Engineer: A glutamate on one of the target's helices meets several nanobody side chains at once. The target is ribosomal protein L7Ae from Pseudobutyrivibrio: MAVDKGLNMISMAMKAGRLVSGEFACEQAIKDGVGELCIVATDASDNTKKSFSNSCEFYDVKYVEYGTKESLGHAIGKEYRASIVVCDENLSLSILDKILK

The starting nanobody is: QVQLVESGGGLVQAGGSLRLSCAASRRLSNNWDVAWFRQAPGKEREFVAKIIFVLDYTTYGDSVKGRFTISRDNAEYLVYLQMDSLKPEDTAVYYCAAVLTVSNSLEAESFRYWGQGTQVTVSS

Predicted structure:
């Protein structure tokens, strides 16, 4: 069975208490400077993608589009999630390594 | 908003070298990706090289691999493309592109900011 290493690392970040999800919490983490990596599902709405990418550019937070609302939600123990923010630098680098390489 | 300006293009004989620079109007933190594309007359725009700053990870198009090197300066305003062993087939307008956003896509559509381009002409 193929294992999505990016989603596994996201699950680990949730278990470590280093991840927030939901639009309001994600926007706050981006604005407060505690967010290190914003992940938006590839099937999120165009408005959601535009809002988070613009916020991330303004506040200098790394932004990626990855997974689906279903797969992101499942990785963190939810049914669906359009966005998550990882709040730990080392975990963020590990996730990026799996997603971008 | 980011403005990108390419420089360093020109005329060079086959086998020669050129170094292109891409200057950004603001500092490009480690959260940015930068790429070079090129377009020869009558051809589609072609991916040349990309650097993912946060991972210090570089990717090259097959036609330039081993001959071209993408890098950036420590001040984070400049990205370079070192082009060695140039061939007439490398003749094109070279464009710098940048995006905060990311996938591992190499498609031009994934990049948000673009320079105006600099002409590179490689003569026989």

What surrounds that glutamate?

Analyst: It is target E57, near D60 and a strand running from K62 to E65. Another target helix presents L96, D97 and L100, followed by K101. Both chains are numbered sequentially, without antibody numbering. All structures here are models, so every effect on binding is a prediction, not a measurement.

Engineer: The first round is S103Y in CDR3, where the serine only grazes target L100.

Analyst: It underperforms in silico. The tyrosine rests against target E65, but binder N104 loses target L100, perhaps a poor exchange.

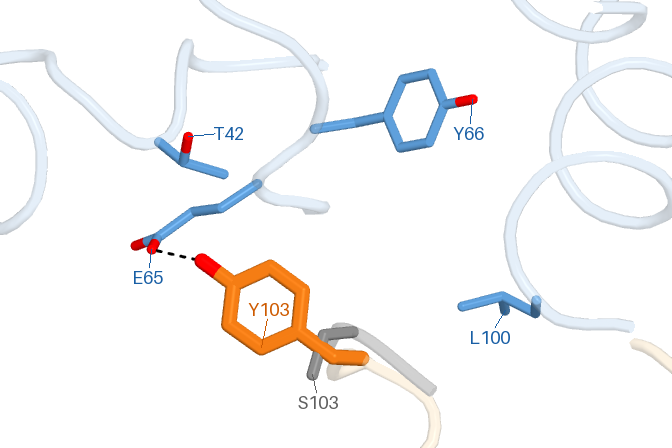
S103Y near target E65 and L100, with the old side chain gray, the new orange and the target blue. The close-ups each come from a single predicted structure, whose polar contacts are dashed; a bond that most other predictions lack is treated as absent in the text.

Engineer: What about L100D+R112N in CDR3? Binder L100 packs against target C56 and E57, while R112 hydrogen-bonds to N54 and salt-bridges E57.

Analyst: The pair is predicted to be deleterious. The pose shifts, the aspartate just brushes target S53, and the asparagine finds no lasting partner. Lost packing and lost charge pairing could both contribute.

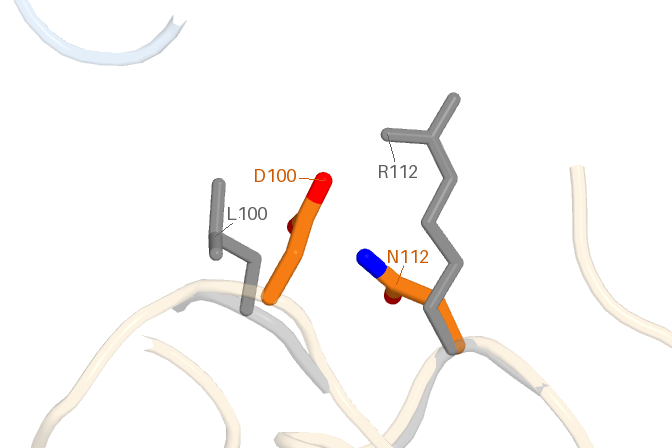
L100D+R112N, with the old binder superimposed on the new pose.

Engineer: And R112Y alone, replacing that partner of target N54 and E57?

Analyst: It is predicted to destabilize the complex severely, and no reliable pose emerges. A neutral ring probably cannot substitute for a positive charge beside the glutamate.

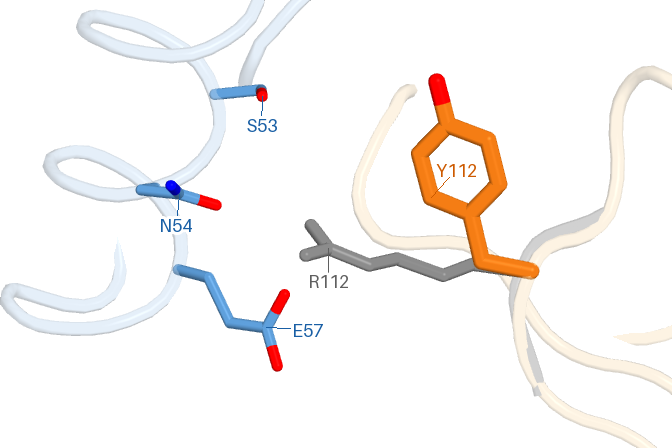
R112Y superimposed on the earlier pose, near target S53, N54 and E57.

Engineer: In CDR2, I52 leans on target L100. How does I52P fare?

Analyst: It underperforms in silico. Proline makes no stable contact, and binder L55 loses target L100 and K101, suggesting that the isoleucine also helps position the loop.

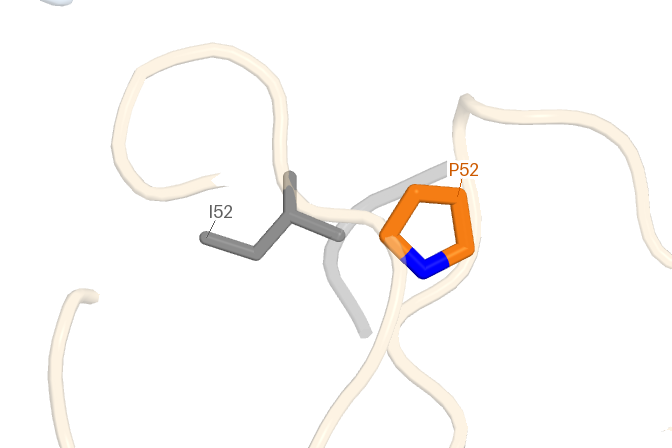
I52P, with the old binder superimposed on the new pose.

Engineer: Next is N31R+L100D. N31 in CDR1 hydrogen-bonds to target D60 and K62; binder L100 covers target C56 and E57.

Analyst: The predicted effect is deleterious. Arginine spreads across the site and bonds to the target V61 backbone, but the aspartate lies near target E57, and binder R112 loses its salt bridge. Repulsion is plausible, though neither replacement is isolated.

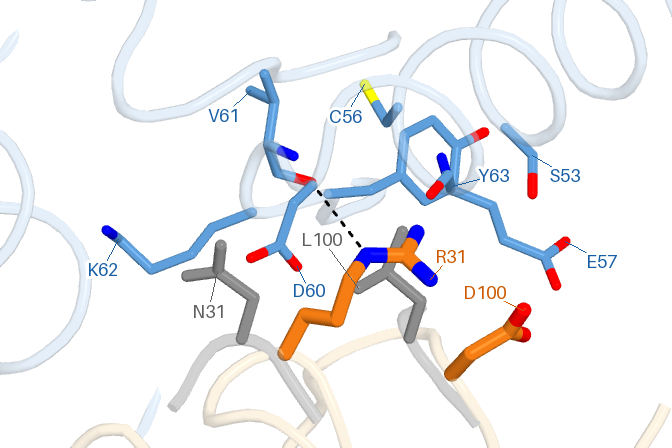
N31R+L100D beside target C56, E57, D60, V61 and K62.

Engineer: L55 in CDR2 nestles against target L96, D97, L100 and K101. What does L55S do?

Analyst: It underperforms badly in silico, leaving the pose uncertain. Serine is probably too small and polar to cover those leucines.

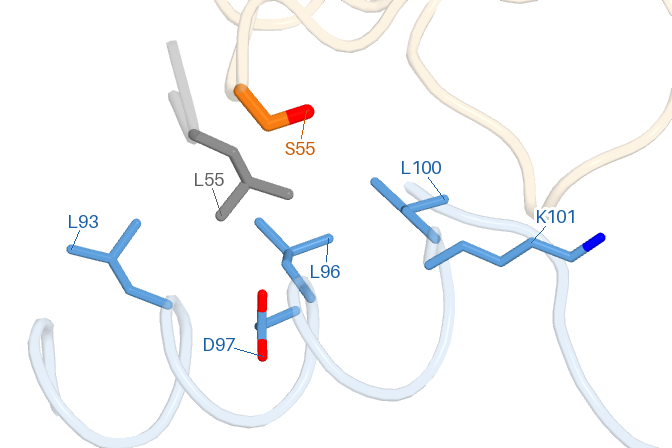
L55S among target L93, L96, D97, L100 and K101.

Engineer: How about N104P, where the CDR3 asparagine touches target L100?

Analyst: Proline is predicted to destabilize the complex. It still touches that leucine, so the contacts don't explain the result.

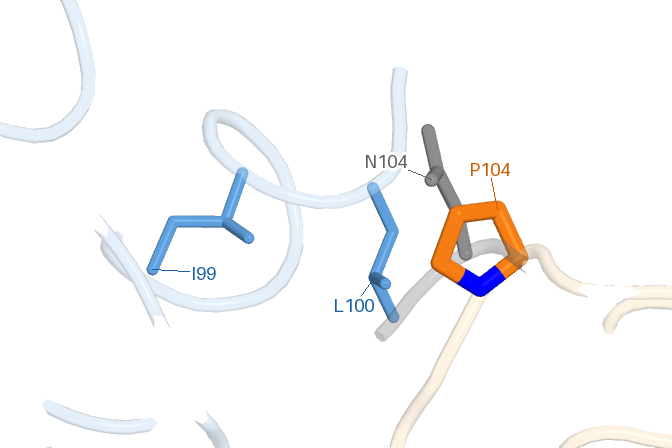
N104P beside target I99 and L100.

Engineer: Take Y57E+Y113R. Binder Y57 lies against target K101, and Y113 packs and hydrogen-bonds with target E57.

Analyst: Together they underperform in silico. Each forms a salt bridge with its predecessor's partner, but binder L55 loses target K101. Exposed charge pairs may not repay the lost aromatic packing.

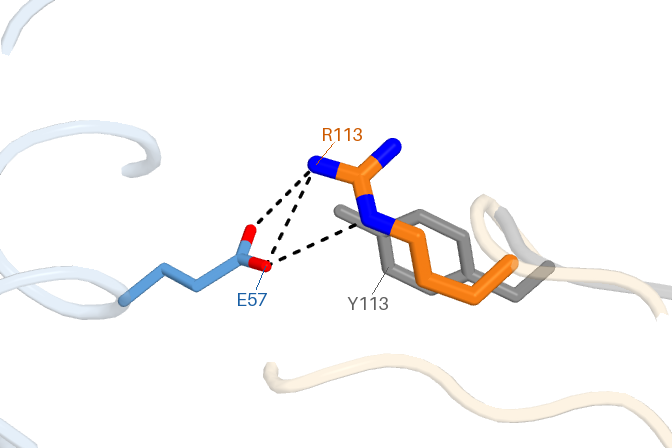
Y113R beside target E57.

Engineer: Does L55T suit the leucine's place among target L96, D97, L100 and K101?

Analyst: It is predicted to be strongly deleterious, with no dependable pose. Like serine, threonine probably lacks the necessary hydrophobic reach.

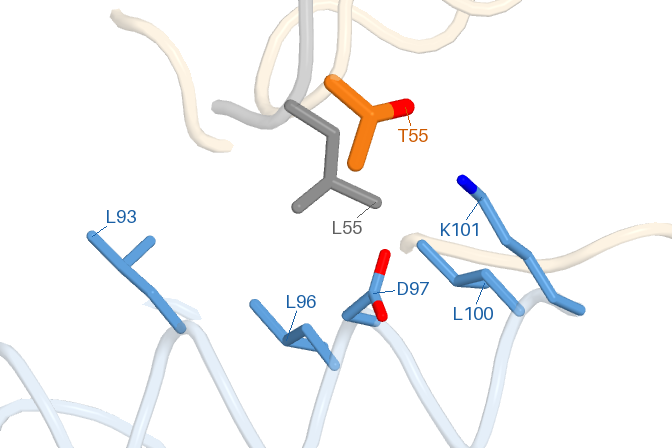
L55T among target L93, L96, D97, L100 and K101.

Engineer: Now V102L in CDR3. The valine touches target L100 and pairs backbone to backbone with E65.

Analyst: This is predicted to stabilize the complex and becomes the current lead. Leucine packs against target K62 and L96, and the backbone pairing moves to Y63. The longer side chain may fit better between strand and helix. Binder R26 also gains a salt bridge to target E57.

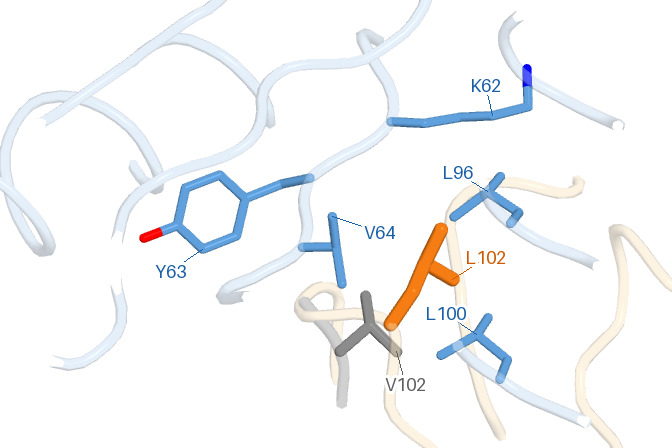
V102L among target K62, Y63, V64, L96 and L100.

Engineer: What if L102Y follows, replacing the leucine against target K62 and L96?

Analyst: It underperforms the current lead in silico. The backbone bond to target Y63 survives, but the side-chain packing disappears. The space seems to suit leucine better than a bulky ring.

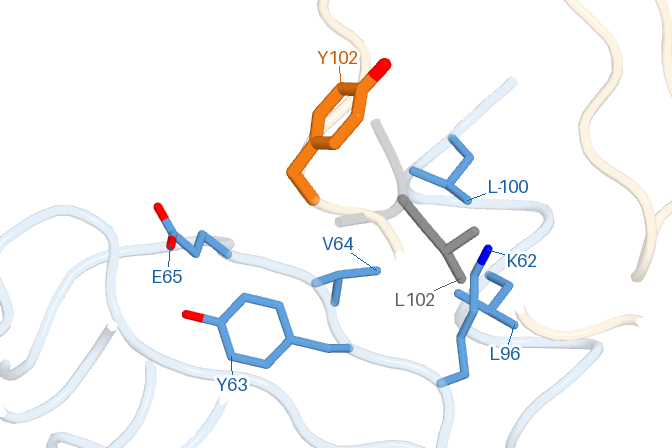
L102Y near target K62, Y63, L96 and L100.

Engineer: Consider L100Q+T101Q. In the current lead, binder L100 contacts target C56 and E57, and T101 contacts Y63 and E65.

Analyst: The pair is predicted to be beneficial and is carried forward. Binder Q100 still lies against target E57 and adds a hydrogen bond to the V61 backbone; Q101 keeps threonine's partners. A neutral amide may suit this acidic region, though the credit cannot be divided.

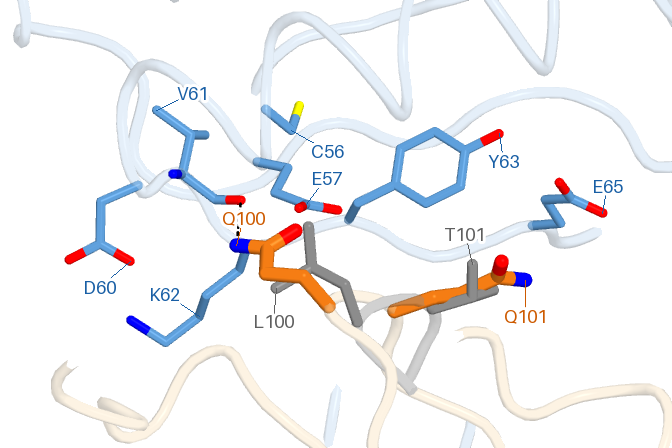
L100Q+T101Q beside target E57, V61, Y63 and E65.

Engineer: W32 in CDR1 rests on target E57. What happens with W32Y?

Analyst: The replacement is predicted to be neutral, so tryptophan stays. Tyrosine only skims the glutamate, suggesting that close packing here is dispensable.

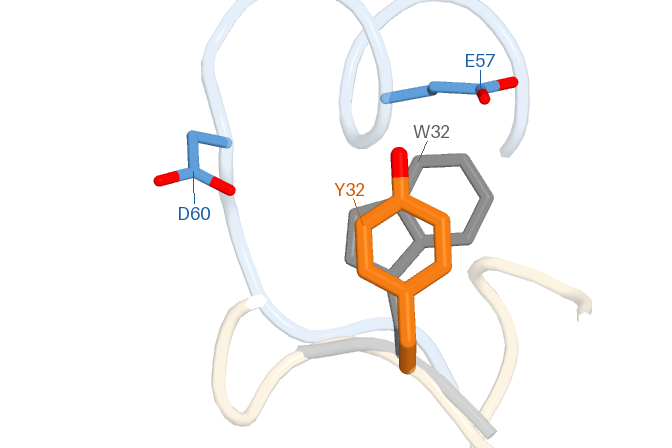
W32Y near target E57 and D60.

Engineer: And R26K? That CDR1 arginine now makes only glancing contact with target E57 and D60.

Analyst: It performs about equally in silico and is not kept. Lysine has no steady partner, but there was apparently little to lose.

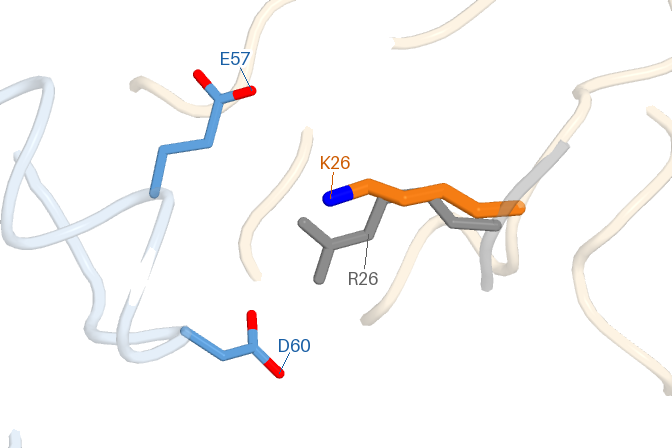
R26K near target E57 and D60.

Engineer: The next round is L55Y, again at the contact with target L96, D97, L100 and K101.

Analyst: It is predicted to destabilize the complex. Tyrosine hydrogen-bonds to the backbone of target L93 and D97, but leucine's packing is gone, and binder I52 loses target L100. Shape seems to matter as well as size.

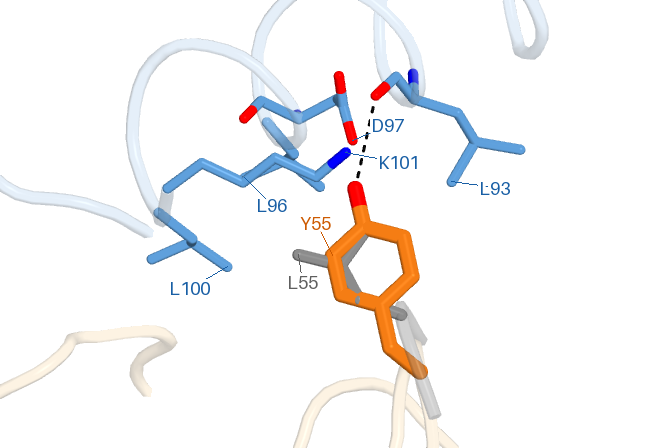
L55Y among target L93, L96, D97, L100 and K101.

Engineer: What about N31Y+Q101Y? Binder N31 hydrogen-bonds to target D60 and K62, and Q101 lies along Y63 and E65.

Analyst: They underperform by a wide margin in silico. Binder Y101 gains a hydrogen bond to target E65. Y31 keeps the bond to D60's backbone, but those to the D60 and K62 side chains go, as does binder S29's bond to D60. That disruption may outweigh the gain.

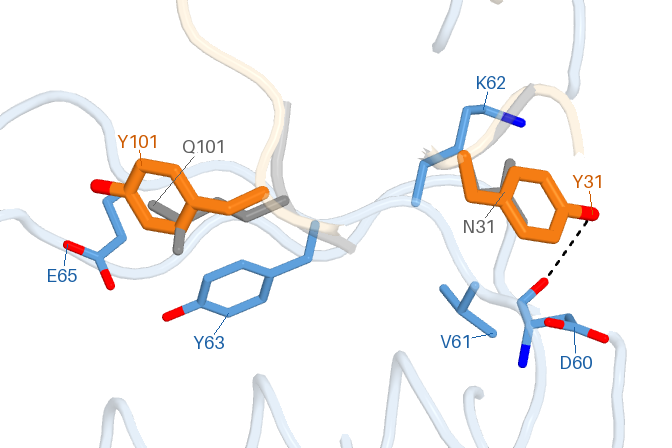
N31Y+Q101Y near target D60, K62, Y63 and E65.

Engineer: Then R26V+Y57F. Binder R26 hardly reaches target E57 and D60, while Y57 packs against K101.

Analyst: The combination is predicted to be deleterious. Phenylalanine keeps the packing and valine makes no lasting contact. Binder N31 and Q100 lose hydrogen bonds to target K62 and V61, respectively, but which replacement is responsible is unclear.

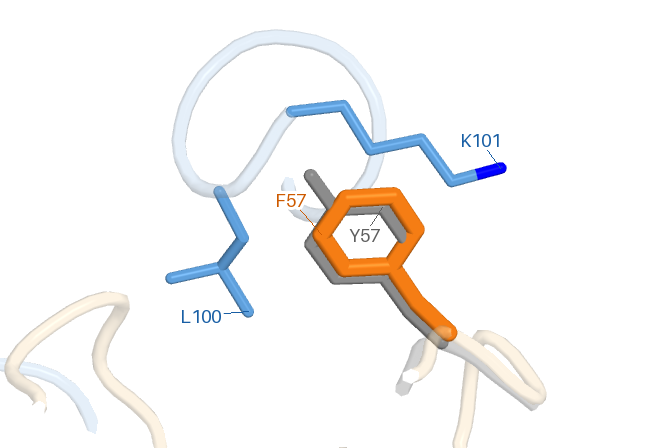
Y57F beside target L100 and K101.

Engineer: How does Y57L+R112K compare? Binder Y57 meets target K101, and R112 engages N54 and E57.

Analyst: It outperforms in silico and becomes the current lead. Lysine keeps the salt bridge to target E57 without the N54 bond, so charge may be what counts there. Binder L57 only brushes target L100 and K101, while N104 regains target L100. The contacts don't clearly explain the gain or assign it to either replacement.

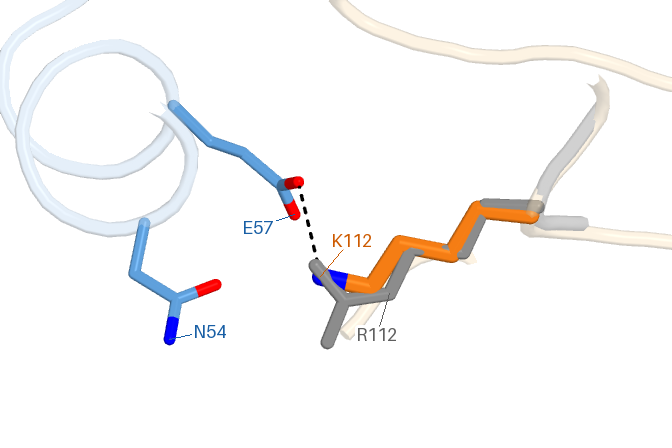
R112K beside target N54 and E57.

Engineer: And N31Y by itself, replacing the asparagine bonded to target D60 and K62?

Analyst: A large destabilization of the complex is predicted. Tyrosine lies against target D60, V61 and K62 without asparagine's hydrogen bonds, and binder S29 again loses D60. This replacement could therefore account for much of the drop with N31Y+Q101Y.

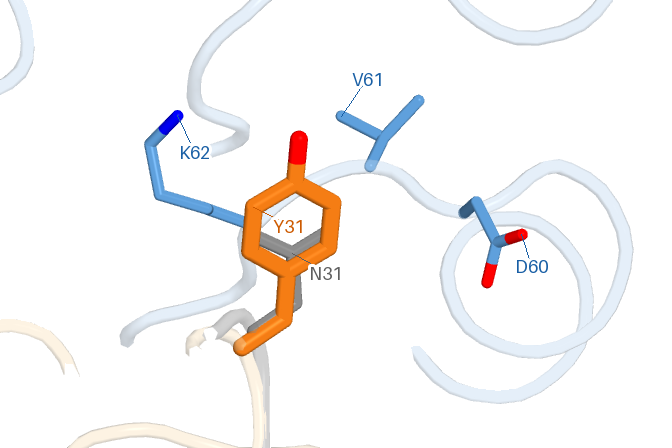
N31Y beside target D60, V61 and K62.

Engineer: Which design is best overall?

Analyst: The one carrying Y57L+L100Q+T101Q+V102L+R112K. It far outperforms the start in silico, with a confidently modeled interface: QVQLVESGGGLVQAGGSLRLSCAASRRLSNNWDVAWFRQAPGKEREFVAKIIFVLDLTTYGDSVKGRFTISRDNAEYLVYLQMDSLKPEDTAVYYCAAVQQLSNSLEAESFKYWGQGTQVTVSS

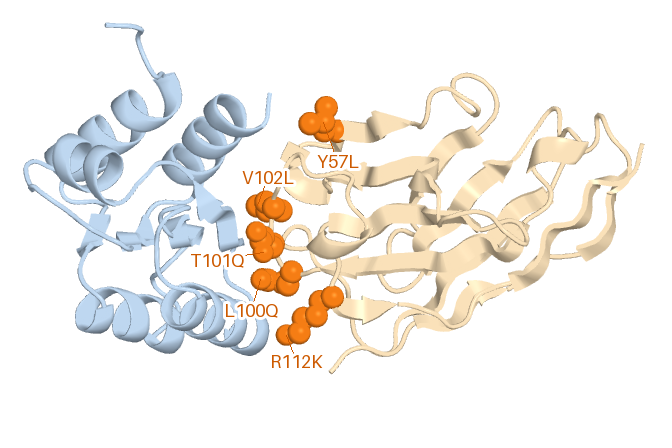
The final complex, with the target pale blue, the binder pale orange and the changed side chains as orange spheres.

Engineer: So what does this target want from a binder?

Analyst: Around target E57, the predictions favor a positive side chain at binder position 112, supported by Y113. They also favor neutral glutamines at binder 100 and 101, judged only as a pair, against target E57, V61 and Y63. At target D60 and K62, they favor the compact hydrogen-bonding residues S29 and N31.

The target's L96 and L100 patch calls for aliphatic side chains: isoleucine at binder 52 and leucines at 55 and 102, with the backbone of 102 paired to target Y63. Binder positions 26 and 32 appear to tolerate conservative changes.

The predictions argue against small polar residues at binder 55, tyrosine at 31, 55, 102, 103 or 112, and proline at 52 or 104. Aspartate at binder 100, beside the target's glutamate, is also suspect, although it appears only in combinations.